Q: What is the target, and how does the starting design sit on it?

A: The target is bacterial TsaE, a tRNA threonylcarbamoyladenosine biosynthesis protein. All structures and binding effects here are computed estimates, untested by experiment.

Target: MVLISKSPEDTIKIGRKFAHILFPNAIVALVGSLGSGKTVFVKGICQGLGITQEVTSPSFALMNVYQNHIVVFHFDFFRLNSLKEIADLGIEEFLFANGISVIEWAEKAKSFLGNDCIWVTIERLPEMEETSKENWRRIKIEGLPEHLKTRFEN

Starting binder: YSLADPDNQKVLYIRAGMLYVVLSTIKNNPGMSEEFRAILTRLAESLIKRMEARSMTREQALELADEFA

Predicted starting complex, target first:
């Protein structure tokens, strides 16, 4: 499915709604260029899960952990340079620990993650027809089971 | 695996960062549910065991994680 966000606040709103269809062991794989809004979308997800902790991009430790009624593992693969580095970390134990995993720069591990996760692509719109559209984003959600896709759209 | 090998050191350092985050989450949230505490405790132990499999002792793994504090 494809959604249009017109502002960072709109991206957060979409993330909050998306959070309500997530489930234990859900893997949300985020793709987008620097400044596209991946961390803003994660803030939305966390708000929808009732998380009150500060949501920032993981840096030095590659991971943040948030919790309320469920645990969220927030990964950021920006600093990793190869699939081998990611595979050597053994993150699969986190992915299947009955929390929700949200992974920024997930394309670096695409063959490791496969099609068993929900891919969310956030990108700037390619054309400029209006002067005020620089904040607009296209949010593409793939790999969502059909019954959850129906729930999300309604 | 050698502790002097730069490639091994990189993996161990990343795992130590993850271990620090898990342990500090447990420490800083004493009111978390027993279920979530058990999950995070199991993940911390798994990280330590993976670091031990790469020639680090448990004490060394905990010390390296503390460097992230």
């Amino acid at each position: 499915m494809v959604l249009i966000s017109k502002s960072p606040e709109d991206t957060i709103k979409i993330g909050r709604k998306f959070a309500h269809i997530l489930f234990p062991n859900a893997i949300v794989a985020l793709v987008g260029s620097l400044g596209s809004g991946k961390t803003v979308f994660v803030k939305g997800i966390c708000q929808g899960l009732g998380i009150t902790q500060e949501v920032t991009s993981p840096s030095f430790a590659l991971m943040n952990v948030y919790q309320n009624h469920i645990v969220v593992f927030h990964f950021d693969f920006f600093r990793l340079n190869s699939l081998k580095e990611i595979a050597d970390l053994g993150i699969e134990e986190f992915l299947f620990a009955n929390g929700i995993s949200v992974i920024e720069w997930a394309e670096k591990a695409k063959s490791f993650l496969g099609n068993d996760c929900i891919w969310v692509t956030i990108e700037r719109l390619p054309e400029m027809e209006e002067t005020s559209k620089e904040n607009w984003r296209r949010i593409k959600i793939e790999g969502l089971p059909e019954h959850l896709k129906t729930r999300f759209e309604n | 695996y050698s502790l002097a090998d730069p490639d091994n050191q990189k993996v161990l350092y990343i795992r130590a960062g993850m271990l620090y985050v898990v342990l500090s989450t447990i420490k800083n949230n004493p009111g978390m549910s027993e279920e979530f505490r058990a999950i995070l405790t199991r993940l911390a132990e798994s990280l330590i065991k993976r670091m031990e499999a790469r020639s680090m002792t448990r004490e060394q793994a905990l010390e390296l994680a503390d460097e992230f504090a």

The binder has three helices. The first lies along target Leu62 to Val65 and reaches Leu89 and Phe94. The second runs from target His69 past Phe73 to the acidic Glu92 and Glu93, and the third touches target Phe60.

Q: What happens with tyrosine in place of the binder's Phe36?

A: The calculation sees little difference. This second-helix ring still rests on target Ile70 and Val71, but trades contact with His69 for a hydrogen bond to the Asn98 backbone, apparently an even exchange. The starting design remains the incumbent, the best so far.

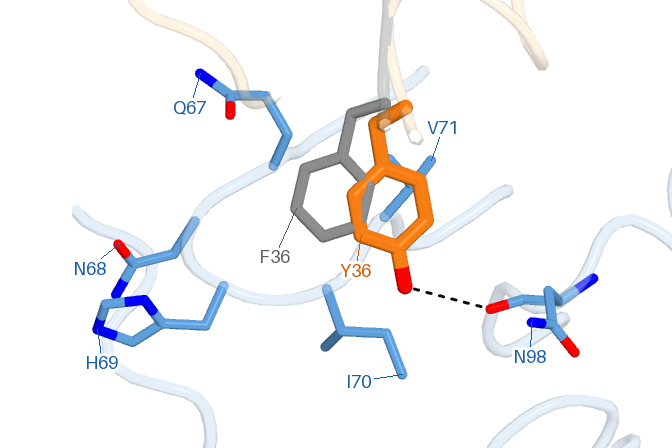
Tyrosine (orange) in place of binder Phe36 (gray), with target Gln67 to Val71 and Asn98 (blue). In every panel, a dashed line is a polar contact in that particular model; the text counts only contacts that most of the models share.

Q: And arginine in place of Tyr13, in the first helix?

A: Predicted binding is about the same. Neither side chain makes lasting contact with the target, which probably explains the indifference. Tyrosine stays.

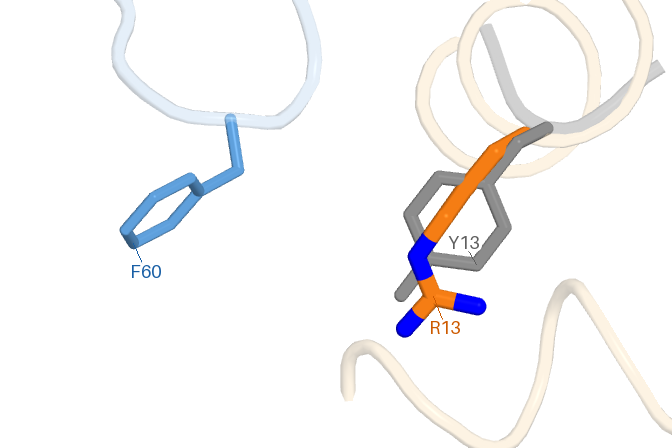
Arginine in place of binder Tyr13, with target Phe60.

Q: What about lysine in place of neighboring Ile14?

A: This variant is expected to be a stronger binder and becomes the incumbent. Isoleucine lies against target Leu62 and Leu89. Lysine keeps both, reaches Leu80, and takes over the salt bridge to target Glu85 from binder Lys10. A long chain with a charged tip plausibly suits this border between greasy and polar surface.

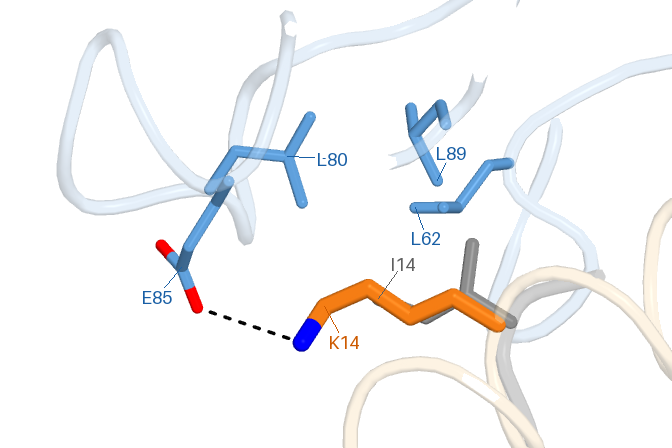
Lysine in place of binder Ile14, with target Leu62, Leu80, Glu85 and Leu89.

Q: How does valine in place of Met32 fare?

A: The calculation disfavors it, so methionine stays. In the loop after the first helix, methionine only grazes target Gln67, whereas valine sits against it. Binder Phe68 loses touch with target Ala61, but the contacts do not clearly explain the decline.

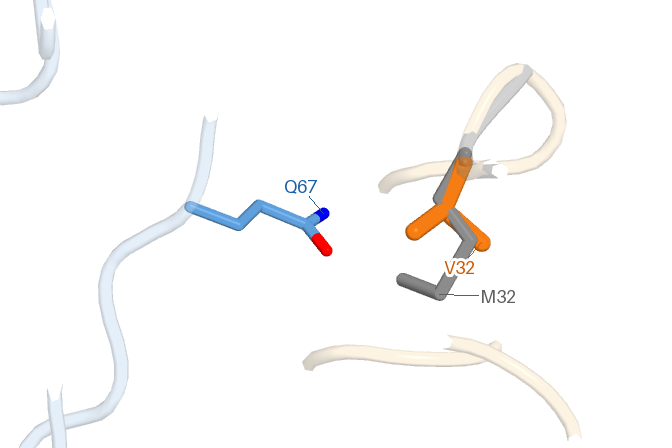
Valine in place of binder Met32, with target Gln67.

Q: What does valine in place of Leu47 do?

A: It leaves the prediction essentially level. Both side chains reach from the second helix to target Phe94, so a smaller hydrophobic group seems sufficient. Leucine is retained.

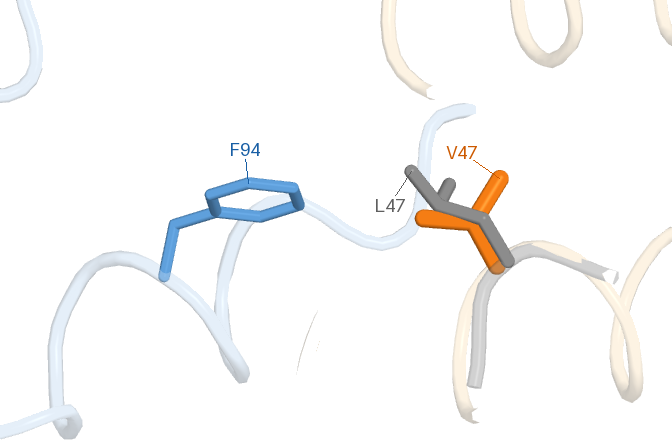
Valine in place of binder Leu47, with target Phe94.

Q: And phenylalanine in place of the adjacent Ser46?

A: It is neither favored nor disfavored. Serine's hydrogen bond to target Glu93 gives way to ring contact with Gly90 and Glu93. Binder Arg50 loses its salt bridges to target Glu92 and Glu93 but bonds to the Asp88 backbone. Gains and losses may cancel, and serine stays.

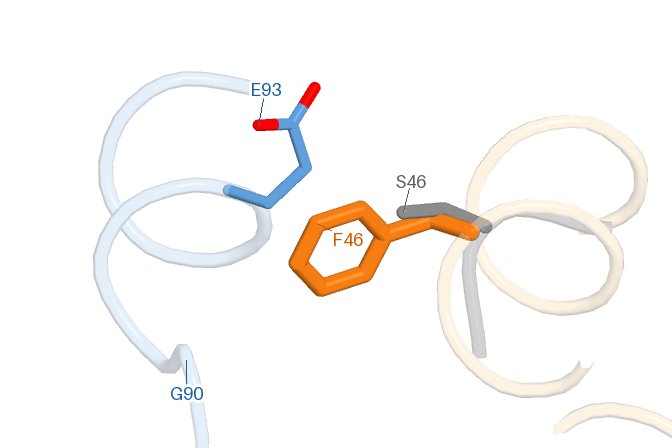
Phenylalanine in place of binder Ser46, with target Gly90 and Glu93.

Q: What about phenylalanine in place of Val21?

A: A much weaker binder is expected, and valine is kept. It fits from the first helix against the target strand at Met63, Asn64 and Val65. With phenylalanine, no reliable binding arrangement emerges, suggesting there is too little room for a ring.

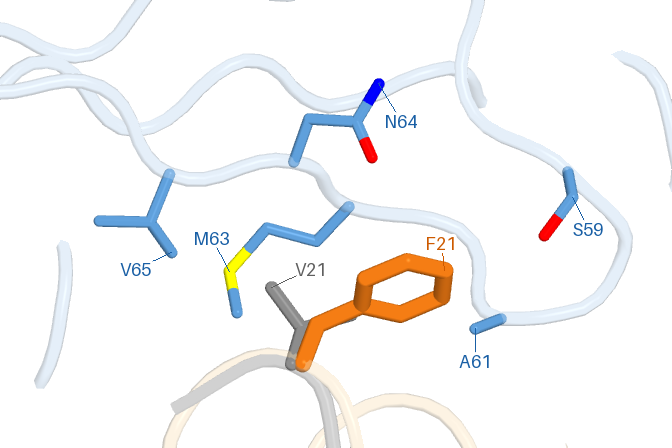
Phenylalanine in place of binder Val21, with target Ser59, Ala61 and Met63 to Val65.

Q: How does leucine in place of Phe68, in the third helix, compare?

A: It is disfavored by the calculation. Phenylalanine covers target Phe60 and Ala61, while leucine reaches only Phe60. Other variants lose Ala61 without penalty, so the missing aromatic pairing may matter more. Phenylalanine stays.

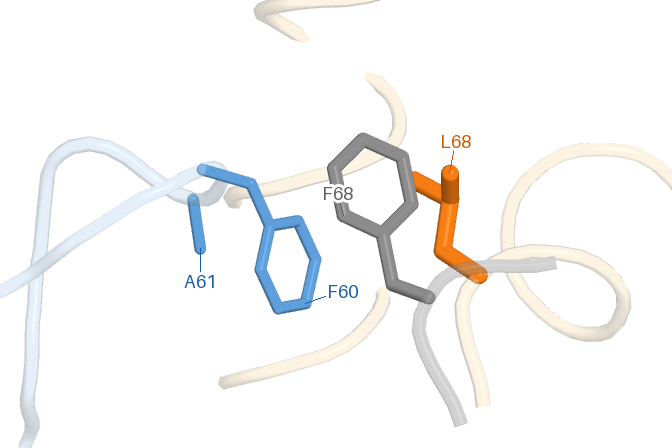
Leucine in place of binder Phe68, with target Phe60 and Ala61.

Q: What happens with lysine in place of Leu47?

A: The calculation strongly disfavors it. Contact with target Phe94 is replaced by a salt bridge to Glu93, and the binder shifts position. Since valine is tolerated here, the site appears to need a nonpolar group. The incumbent stands.

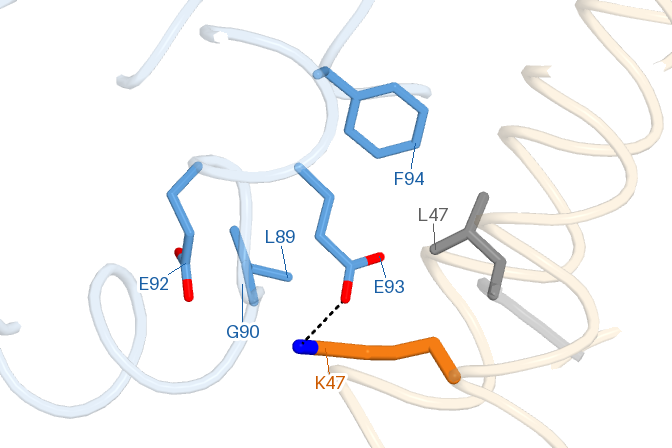
Lysine in place of binder Leu47, with target Leu89, Gly90 and Glu92 to Phe94.

Q: And asparagine in place of Arg15?

A: The calculation favors it, and it joins Lys14 in the incumbent. The hydrogen bond from this first-helix position moves from the backbone of target Asp88 to that of Leu89. Binder Arg50 now bonds to the Asp88 backbone, giving up its bridge to target Glu93. A shorter, uncharged residue may leave Arg50 room to settle there.

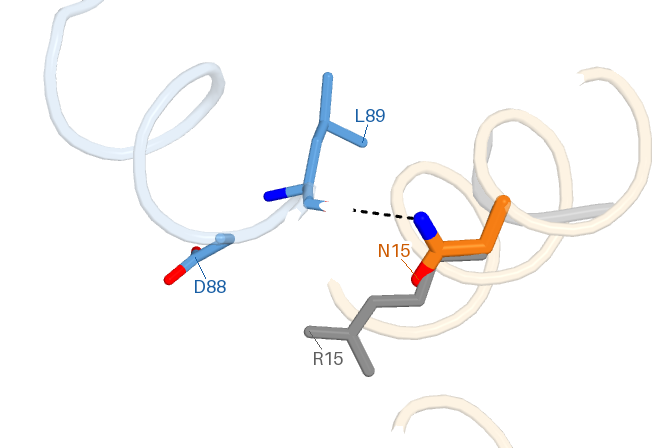
Asparagine in place of binder Arg15, with target Asp88 and Leu89.

Q: What does arginine in place of Glu35 do?

A: Expected binding hardly moves. Glutamate, early in the second helix, has no stable target partner, and arginine merely brushes target Asn98. The position seems too peripheral for its charge to matter, and glutamate remains.

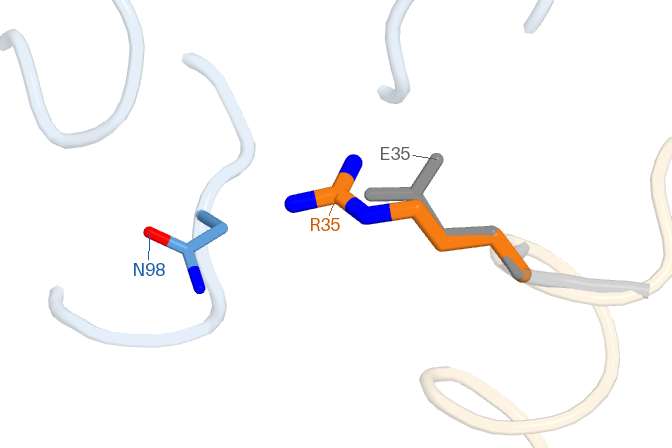
Arginine in place of binder Glu35, with target Asn98.

Q: What about asparagine in place of Arg54, at that helix's other end?

A: This variant is expected to be a weaker binder. Arginine lies against target Asp88 and forms a salt bridge with it, while asparagine makes no persistent contact. That pairing evidently outweighs any repulsion from nearby target Lys84, so arginine stays.

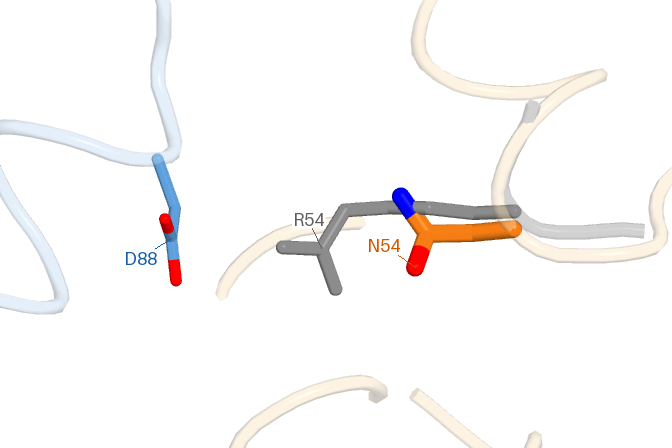
Asparagine in place of binder Arg54, with target Asp88.

Q: How does tryptophan in place of Met18 fare?

A: It is heavily disfavored by the calculation. Methionine, in the first helix, nestles against target Leu62, Met63 and Phe94. Tryptophan loses Leu62 but adds Phe75, Leu89, Ile91 and a hydrogen bond to the Ala61 backbone, while binder Lys14 leaves target Leu80. The added contacts do not explain the drop, though the rigid ring may crowd the site. Methionine is kept.

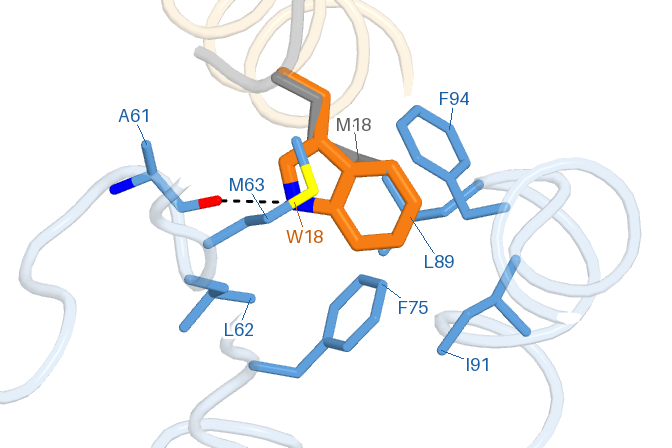
Tryptophan in place of binder Met18, with target Ala61 to Met63, Phe75, Leu89, Ile91 and Phe94.

Q: And asparagine in place of Phe36?

A: A stronger binder is expected, and this becomes the incumbent. Asparagine gives up the ring's contacts with target His69 and Ile70, keeps Val71, and hydrogen-bonds to Gln67 and the Asn68 backbone. Binder Asn29 releases target Gln67, and binder Arg50 regains target Glu93. A compact amide seems to match this polar turn better than either aromatic ring.

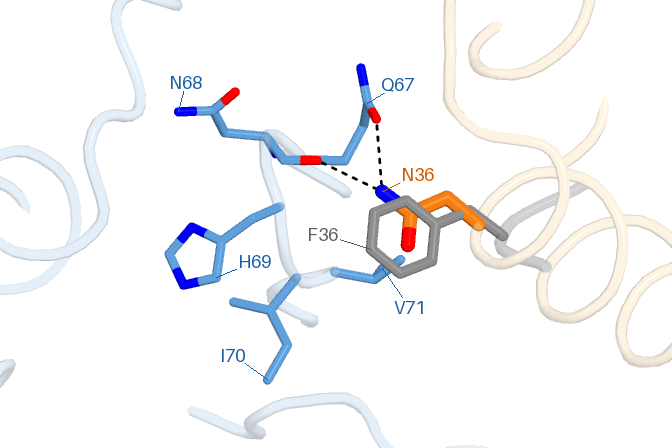
Asparagine in place of binder Phe36, with target Gln67 to Val71.

Q: What happens with tryptophan in place of Arg50?

A: The calculation disfavors the substitution. Tryptophan preserves the second helix's hydrogen bond to the target Asp88 backbone, but loses the Gly90 contact and Glu93 salt bridge. Binder Arg54 also loses its bridge to target Asp88. Those combined losses along an acidic stretch probably account for the result, and arginine stays.

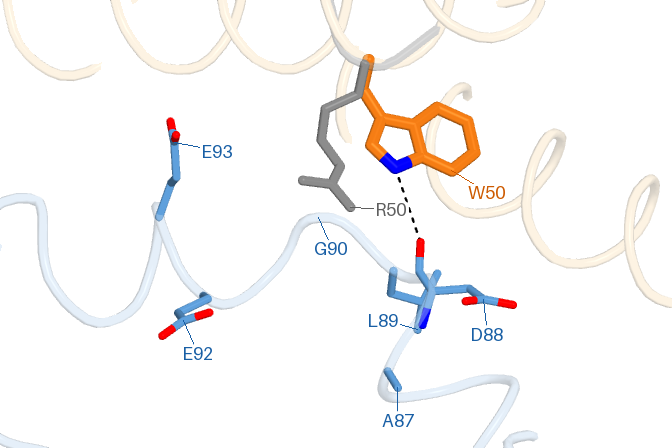
Tryptophan in place of binder Arg50, with target Ala87 to Gly90, Glu92 and Glu93.

Q: What about glutamate in place of Lys14?

A: The prediction is about even. Glutamate keeps target Leu89, loses Leu80, and pairs with Arg79 instead of Glu85, whose like charge remains close. Either charge can apparently find a partner here. Lysine is retained.

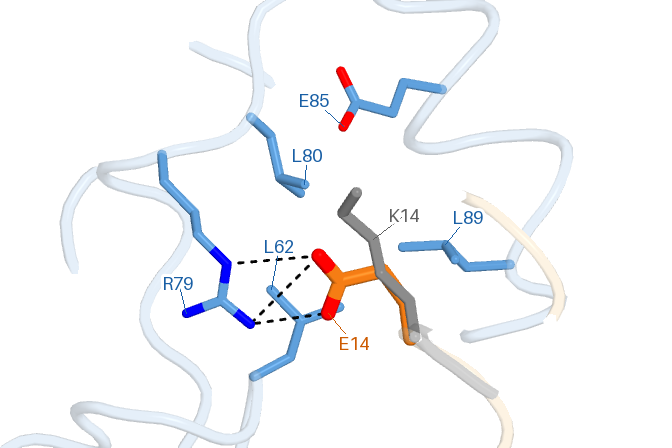
Glutamate in place of binder Lys14, with target Leu62, Arg79, Leu80, Glu85 and Leu89.

Q: And leucine in place of Asn15?

A: The calculation has no real preference, so asparagine stays. Leucine rests against target Leu89 instead of bonding to its backbone. That hydrogen bond therefore looks dispensable, and the earlier gain may owe more to removing arginine.

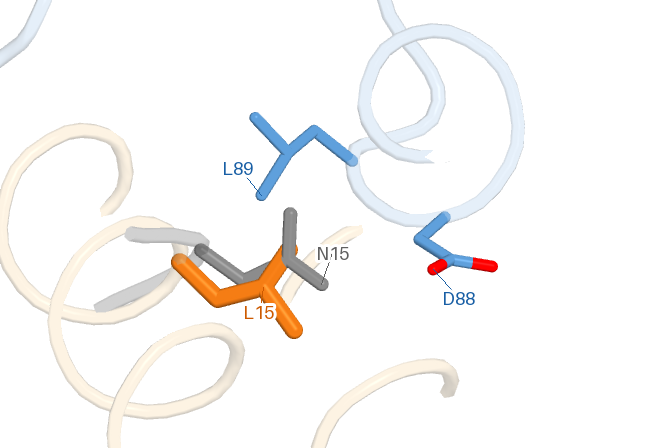
Leucine in place of binder Asn15, with target Asp88 and Leu89.

Q: Which design comes out best overall?

A: It carries lysine in place of Ile14, asparagine in place of Arg15 and asparagine in place of Phe36. It is expected to be a much stronger binder than the start, and its interface is modeled with confidence.

Final binder: YSLADPDNQKVLYKNAGMLYVVLSTIKNNPGMSEENRAILTRLAESLIKRMEARSMTREQALELADEFA

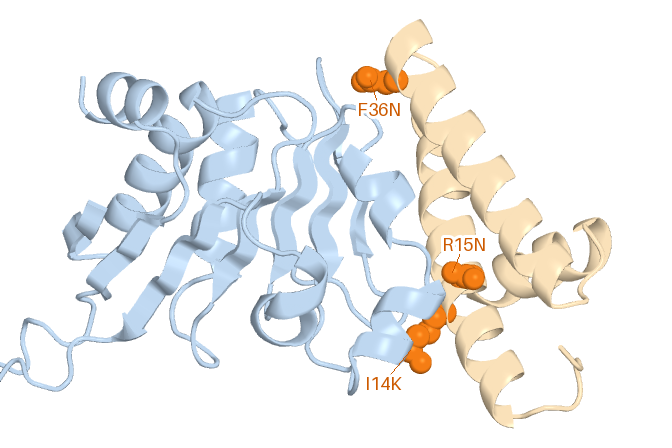
The final complex, with the target pale blue, the binder pale orange and the substituted side chains as orange spheres.

Q: What does this target want from a binder?

A: The predictions favor a closely fitted hydrophobic center: flexible Met18 and small Val21 against the target strand around Met63, and leucine or valine at binder position 47 against target Phe94. Aromatic Phe68 is preferred beside target Phe60, and methionine over valine in the binder loop at 32.

Around that center, they favor a long charged side chain at binder position 14, asparagine or leucine over arginine at 15, and asparagine at 36 facing target Gln67 and Asn68. Binder Arg50 and Arg54 suit the target's acidic Glu93 and Asp88, while binder positions 13, 35 and 46 appear more permissive.

The predictions argue most strongly against bulky rings at binder positions 18 and 21 and lysine at 47, even where a substitution offers extra contacts or a new salt bridge.